# Side-chain changes in a nanobody against a peptidoglycan endopeptidase

A tryptophan, set in a loop beside an aspartate, is the most distinctive residue of this site on a peptidoglycan endopeptidase from Verrucomicrobiales. The binder is a 122-residue nanobody. All structures and binding effects described here are computed; none has been measured.

Target sequence: MLHNGKAIPPRNAPPQVKRAIAAANSLVNKPYRLGGGHRKHYDSHYDCSGSTSFVLKEAGLLTSTRHSKLFLNYGQKGAGDWISVYAKNGHVFMVICGLRFDTTGSGRRGEGPRWRVDGRNARNFLVRHPTGL

Starting nanobody: QVQLAESGGGLVQAGGSLRLSCAASGRNSRALRMGWFRQAPGKERDFVAGIIVRAGSPYYADSVKGRFTITRDNYKNTLYLQMDSLKPEDTAVYYCKGGFFSIEENSYYRVWGQGTLVTVSS

Predicted complex (target, then binder):
Amino acid sequence: MLHNGKAIPPRNAPPQVKRAIAAANSLVNKPYRLGGGHRKHYDSHYDCSGSTSFVLKEAGLLTSTRHSKLFLNYGQKGAGDWISVYAKNGHVFMVICGLRFDTTGSGRRGEGPRWRVDGRNARNFLVRHPTGL
Amino acid sequence: QVQLAESGGGLVQAGGSLRLSCAASGRNSRALRMGWFRQAPGKERDFVAGIIVRAGSPYYADSVKGRFTITRDNYKNTLYLQMDSLKPEDTAVYYCKGGFFSIEENSYYRVWGQGTLVTVSS
Repeated sequence: MLHNGKAIPPRNAPPQVKRAIAAANSLVNKPYRLGGGHRKHYDSHYDCSGSTSFVLKEAGLLTSTRHSKLFLNYGQKGAGDWISVYAKNGHVFMVICGLRFDTTGSGRRGEGPRWRVDGRNARNFLVRHPTGL
Repeated sequence: QVQLAESGGGLVQAGGSLRLSCAASGRNSRALRMGWFRQAPGKERDFVAGIIVRAGSPYYADSVKGRFTITRDNYKNTLYLQMDSLKPEDTAVYYCKGGFFSIEENSYYRVWGQGTLVTVSS
């Protein structure tokens, strides 16, 4: 559930999922920059893979920042119960508790990471998830 | 709490088609994601296809890509799985699964349907 552009974590969410939501919320409305979040964990700008890496690292679900291509083999195959990572060459985004966290909206390009309410075609993406989530 | 009910299963010849439906009933909860799983005899439930309701992002297991299509009718609150070019290895009990948010309880919960049997004969 979204309130003022931030996700409210479900009371029954596992701790890692609550940390992921809190981390994602901290990036809402940060501007986009290619390479953002890759040299610095705490950065002023994030790109798709930098923001995804940030969220997963804050949740304890990733040890080092990855470019989008390297998410193609992240964790386990398929959608997770709580967290799913959608990846292709050139882009990556997350779905957490059914809410999409992404640097791209349907009508805008190059926007920084935020919770998106519009749809996105994921036909060309592989879906991965952290083990047990 | 929401309840899910599958329908549309049956016996079909290899190469044939079936359309599965999953009706969601209940109130005070919002569907955030929905999907289909299947369980062949003696095996675990395997993912088939899923959709993020508000995001409109369908995704598929490799074994069904190009043959199966997942859709949702927002007005009927019904999830569909169109299955084309069916093979004997698609024989399984097919389950609908949904992820729902209860506004009143501030909780995310998952619901399974009871399943519908699909048998594909050679």

Numbering runs sequentially along each chain, not by an antibody scheme. Each mutant is made from, and compared with, the current lead: the best nanobody so far, initially the starting one.

## Arg54 to Gly and Ser107 to Pro

The starting nanobody has no reliable pose, so the contacts of its Arg54 (CDR2) and Ser107 (CDR3) are unknown. Are these changes expected to increase affinity?

Prediction: No, a decrease is expected. The mutant also lacks a reliable pose, leaving the loss unexplained.

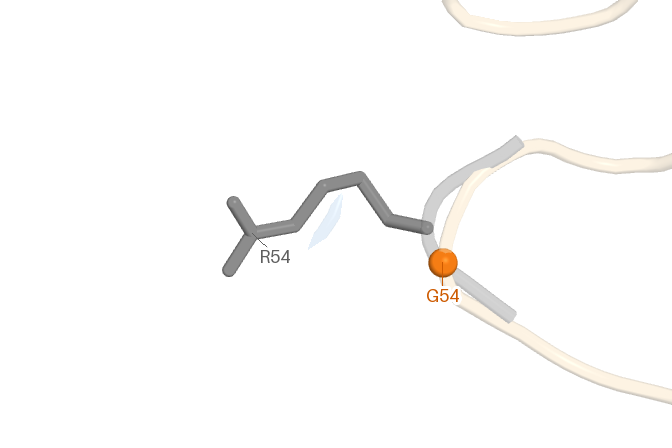
Arg54 to Gly, with the old binder laid onto the new pose, the old side chain gray and the new orange; target residues, otherwise blue, are too distant to draw. These views use one predicted model apiece and draw its polar contacts as dashes; the text goes by what most predictions agree on, which may be fewer bonds.

## Arg33 to Met, Arg54 to Gly and Ser107 to Pro

The same pair now comes with a change at CDR1's Arg33, whose partners are also unknown. Is this combination favourable or unfavourable for binding?

Prediction: Unfavourable. The binder loses two positive charges, but without a dependable pose the cause stays open.

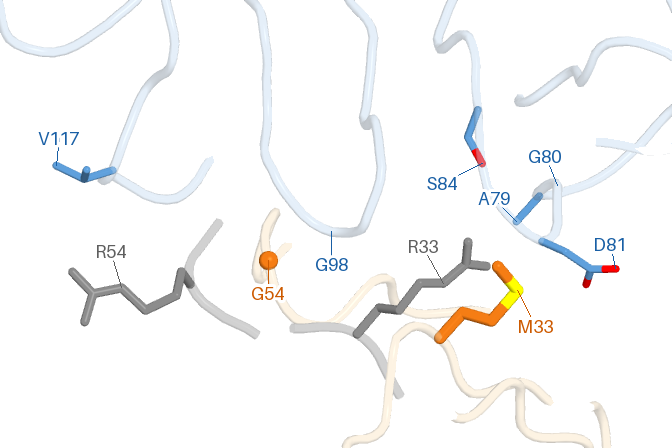
Arg33 to Met and Arg54 to Gly, with target Ala79, Gly80, Asp81, Gly98 and Val117.

## Arg33 to Val, Tyr59 to Ile and Tyr108 to Asn

One large residue in each CDR shrinks, none having known contacts. What does this do to the strength of the complex?

Prediction: It weakens it. The binder's placement remains uncertain, so no contact explains why.

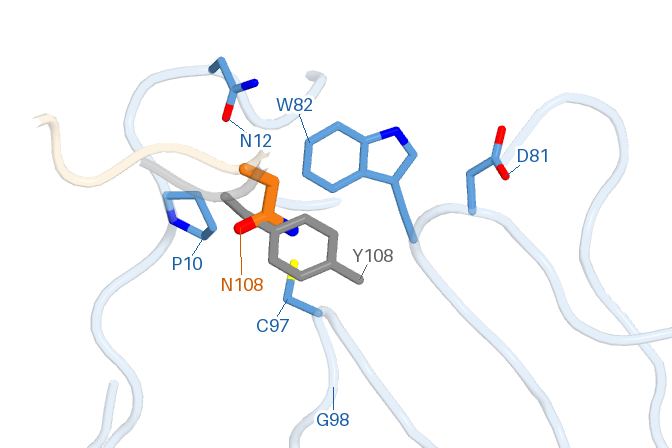
Tyr108 to Asn, with target Pro10, Asn12, Trp82 and Cys97.

## Ser57 to Asp and Tyr108 to Trp

CDR2 gains an acid and CDR3 a larger ring, at positions without established partners. True or false: would this boost affinity?

Prediction: False; modelled affinity goes down. Again, no trustworthy pose offers a reason.

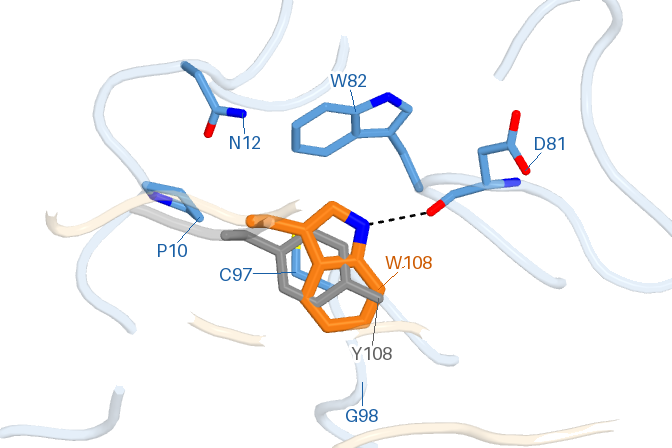
Tyr108 to Trp, with target Pro10, Asn12, Trp82 and Cys97.

## Arg54 to Asn and Phe101 to Ala

These changes remove a CDR2 charge and a CDR3 ring, neither reliably placed on the target. Is binding enhanced?

Prediction: No, it is essentially unaltered. Asn54 grazes target Val117, Asp118 and Gly119, while Ala101 finds no lasting partner. Such light contact probably adds little.

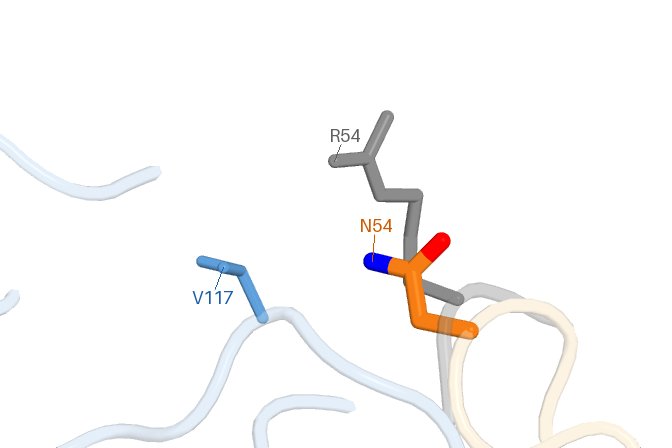
Arg54 to Asn, with target Val117.

## Arg30 to Glu

This reverses a charge in CDR1, where the arginine's contacts are unknown. How would it change the interaction?

Prediction: It likely wouldn't. Glu30 makes no persistent contact with the target, which may explain why its charge matters little.

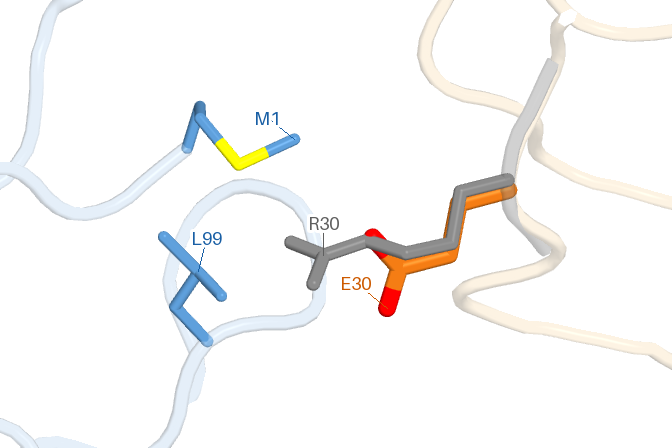
Arg30 to Glu, with target Met1 and Leu99.

## Leu32 to Val, Phe101 to Tyr and Ser107 to His

One change falls in CDR1 and two in CDR3, all at residues without known partners. Is affinity expected to rise?

Prediction: No change is expected, and the starting nanobody remains the current lead. Val32 rests on target Gly98, Tyr101 on target Met1 and Pro10, and His107 on target Asn12, evidently without net benefit.

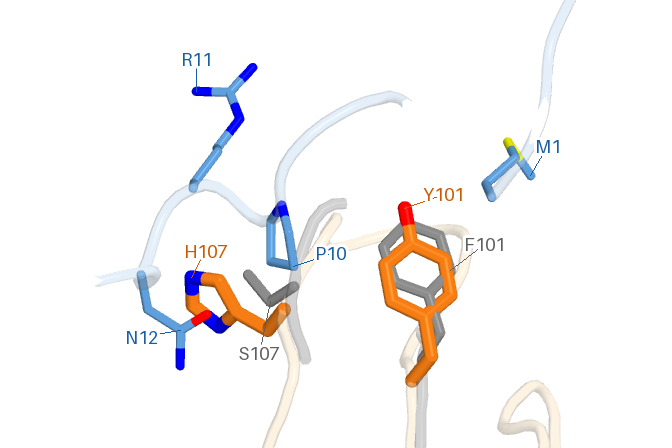
Phe101 to Tyr and Ser107 to His, with target Met1, Pro10, Arg11 and Asn12.

## Ile103 to Leu

This moves the branch point of a CDR3 side chain whose contacts are undefined. Is that favourable or unfavourable?

Prediction: Neither; it looks neutral. Leu103 lies against target Met1, and two such similar side chains may be interchangeable here.

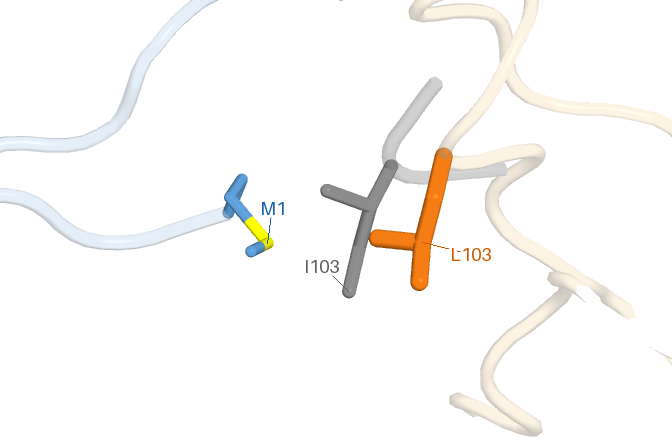
Ile103 to Leu, with target Met1.

## Ala55 to Gly

Ala55 in CDR2, with no established contacts, loses its methyl group. What does that do to the strength of the complex?

Prediction: It strengthens it, and this mutant becomes the current lead. The binder now has a defined pose, with Gly55 brushing target Val117, Asp118 and Gly119. These faint contacts hardly explain the gain; glycine's backbone freedom may help the loop settle.

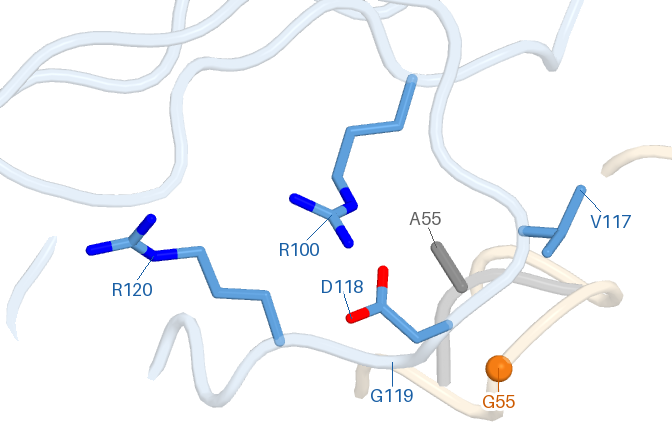
Ala55 to Gly, with target Arg100, Val117, Asp118, Gly119 and Arg120.

## Arg54 to Gly

In the current lead, Arg54 leans on target Val117. True or false: would removing its side chain boost affinity?

Prediction: False; computed affinity goes down, and the pose becomes uncertain again. CDR2 may need a side chain here, or adjacent glycines may leave it too flexible.

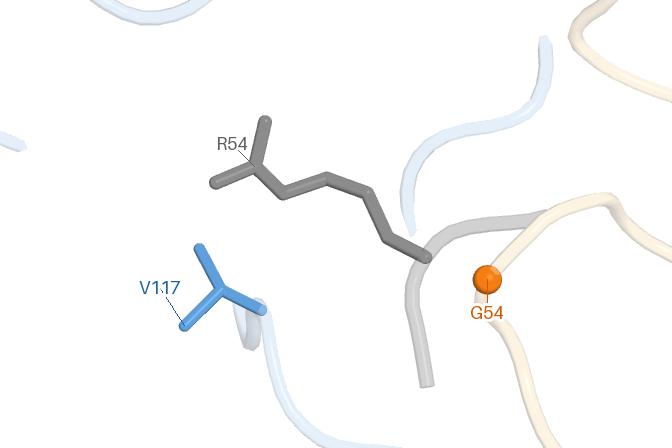
Arg54 to Gly, with target Val117.

## Arg54 to Ile and Tyr108 to Met

Arg54 meets target Val117, while Tyr108 sits against target Pro10, Trp82 and Cys97 and makes a backbone hydrogen bond to target Asn12. Is binding enhanced by these replacements?

Prediction: Yes, enhanced, and both enter the current lead. Met108 keeps the tyrosine's contacts, and Ile54 lightly touches target Gly98, Leu99 and Val117. Binder Arg33 gains a hydrogen bond to the backbone of target Gly80, although binder Leu32 and Arg33 leave target Gly98, and binder Arg110 leaves target Trp82. Nonpolar side chains plausibly suit both patches, but neither change can be credited alone.

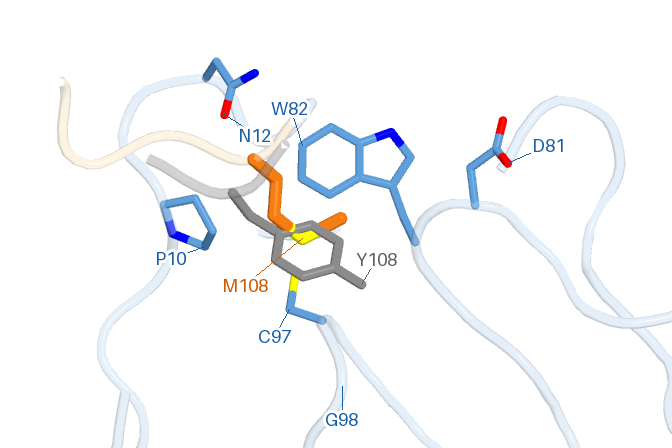
Tyr108 to Met, with target Pro10, Asn12, Trp82 and Cys97.

## Arg110 to Glu

Arg110 in CDR3 lies against target Asp81 and forms a salt bridge with it. How would glutamate change the interaction?

Prediction: It would weaken it. Glu110 puts a negative charge close to target Asp81, probably turning attraction into repulsion, so the arginine stays.

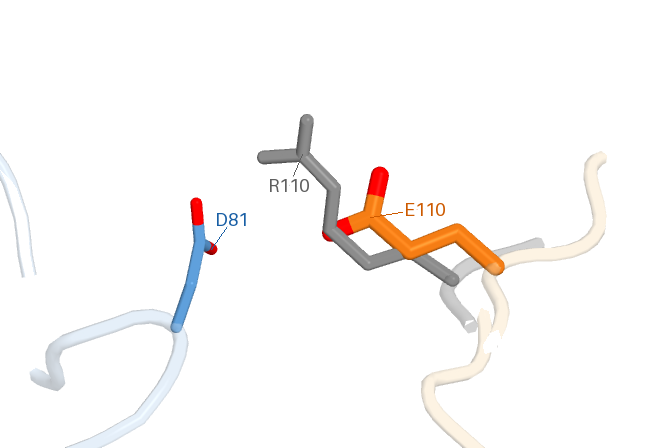
Arg110 to Glu, with target Asp81.

## Phe101 to Leu

The ring of Phe101 rests on target Pro10. Is leucine expected to increase affinity?

Prediction: Yes, an increase is expected, and Leu101 joins the current lead. It keeps that contact, while binder Asn106 gains a hydrogen bond to the backbone of target Pro9. Leucine may let CDR3 seat better while still covering the proline. Alanine and tyrosine brought no gain here, though both came with other changes.

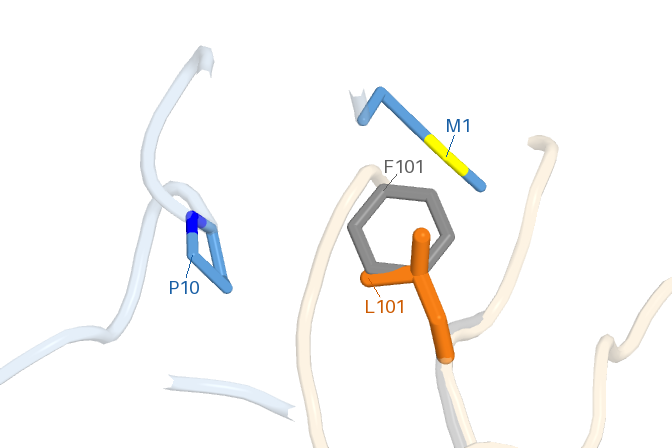
Phe101 to Leu, with target Met1 and Pro10.

## Ile52 to Val, Gly55 to Leu and Gly99 to Asn

In CDR2, Ile52 contacts target Tyr86 and Val95, and Gly55 skims target Val117, Asp118 and Gly119. Gly99 in CDR3 has no stable partner. Is this trio of changes favourable or unfavourable?

Prediction: Favourable, by a large margin, and all three pass into the current lead. The pose shifts: Leu55 nestles against target Tyr86, Phe93, Val95 and Gly119, Val52 retains target Val95, and Asn99 hydrogen-bonds to target Asp81. Binder Leu32 gains packing with target Cys97, and Ile54 with target Val95 and Gly98.

In exchange, binder Tyr59 leaves target Tyr86, and binder Ser57 and Lys65 lose hydrogen bonds to the backbones of target Arg120 and Arg123, respectively. The new hydrophobic packing and hydrogen bond probably outweigh these losses, though each change's share is unknown.

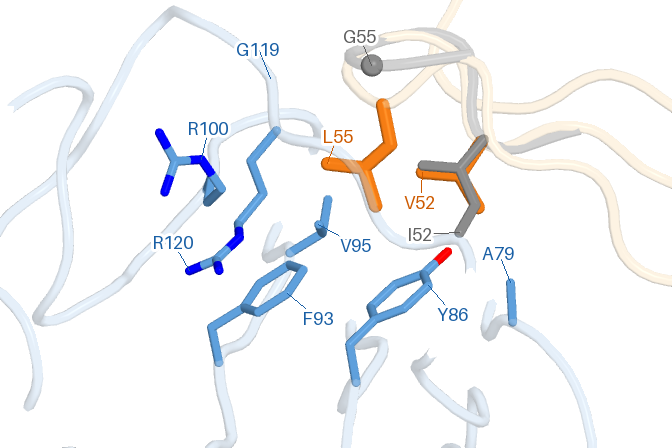
Gly55 to Leu and Ile52 to Val, with the old binder laid onto the new pose, near target Tyr86, Phe93, Val95 and Gly119.

## Tyr59 to Gln

Tyr59 in CDR2 covers target Gly78, Ala79 and Val127. What does glutamine do to the strength of the complex?

Prediction: It weakens it. Gln59 only grazes target Tyr86 and Val127. Binder Val52, Ile54 and Leu55 lose contact with target Val95, Asp118 and Gly119, respectively, although binder Asn106 picks up target Met1 and Pro10. The broad ring probably steadies CDR2.

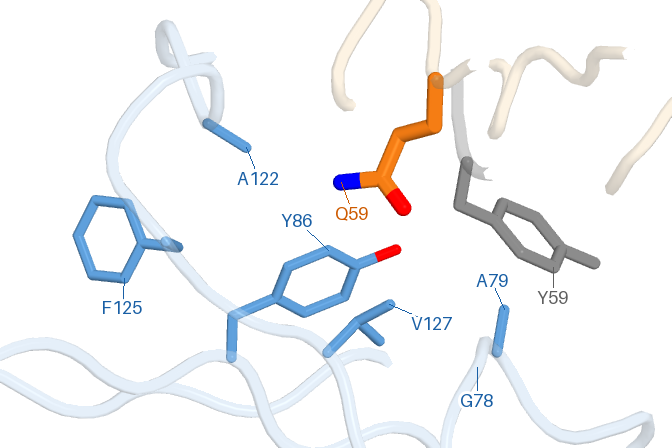
Tyr59 to Gln, with target Gly78, Ala79, Tyr86 and Val127.

## Arg33 to Trp, Ile54 to Leu and Tyr59 to Leu

Arg33 bonds to the backbone of target Gly80 and salt-bridges target Asp81. Ile54 contacts target Val95, Gly98, Leu99, Val117 and Asp118, and Tyr59 covers target Gly78, Ala79 and Val127. True or false: would these changes boost affinity?

Prediction: False; modelled affinity goes down. Trp33 finds no lasting partner, Leu54 makes only glancing contacts, and Leu59 keeps just target Val127. The lost salt bridge and thinner packing may both contribute.

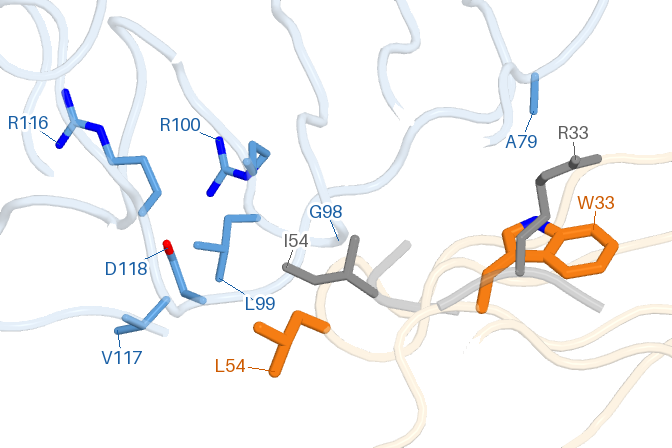
Ile54 to Leu and Arg33 to Trp, with target Ala79, Gly98, Leu99, Val117 and Asp118.

## Leu55 to Val

Leu55 sits against target Tyr86, Phe93, Val95 and Gly119. Is binding enhanced by the shorter valine?

Prediction: No, it is essentially unaltered, so leucine stays. Val55 keeps target Tyr86 and Phe93, while Ile54 loses target Gly98, Val117 and Asp118. Other gains may compensate: binder Ser57 meets target Ala122 and hydrogen-bonds to its backbone, and binder Asn106 reaches target Met1.

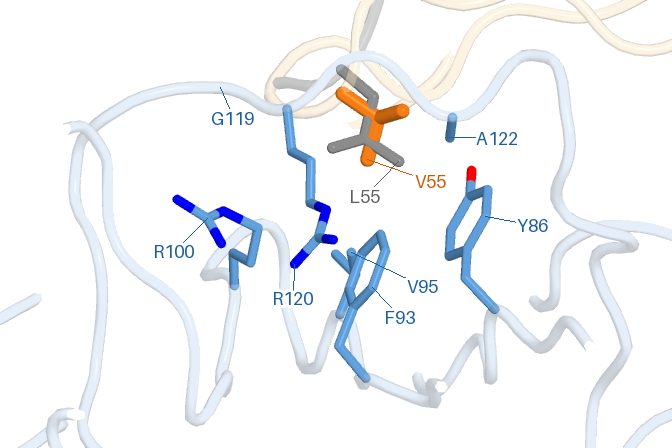
Leu55 to Val, with target Tyr86, Phe93, Val95, Gly119 and Ala122.

## What this target wants from a binder

The best design carries Ile52 to Val, Arg54 to Ile, Ala55 to Leu, Gly99 to Asn, Phe101 to Leu and Tyr108 to Met. It is predicted to bind far better than the starting nanobody, with a confidently modelled interface.

Final nanobody: QVQLAESGGGLVQAGGSLRLSCAASGRNSRALRMGWFRQAPGKERDFVAGIVVILGSPYYADSVKGRFTITRDNYKNTLYLQMDSLKPEDTAVYYCKGNFLSIEENSMYRVWGQGTLVTVSS

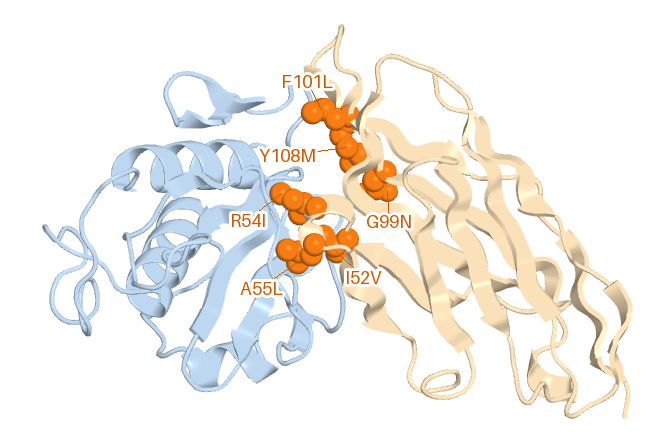
The final complex, with the target pale blue, the binder pale orange and side chains that differ from the start as orange spheres.

The predictions favour positive charges and hydrogen-bond donors around target Asp81, supplied by binder Arg33, Lys97, Arg110 and Asn99. The binder's framework Asp62 adds a salt bridge to target Lys77.

On the target's strands, they favour hydrophobic side chains from CDR2: Val52, Ile54, leucine or valine at 55 against target Tyr86 and Phe93, and the ring of Tyr59 against target Val127. In CDR3, nonpolar Leu101 and Met108 cover target Pro10 and Trp82, while Asn106 and the Met108 backbone hydrogen-bond along the target loop from Pro9 to Asn12.

The predictions disfavour an acid at binder position 110, glycine at 54 and glutamine at 59. Every mutant replacing binder Arg33 also fares worse, so keeping it looks prudent, although it is never changed alone.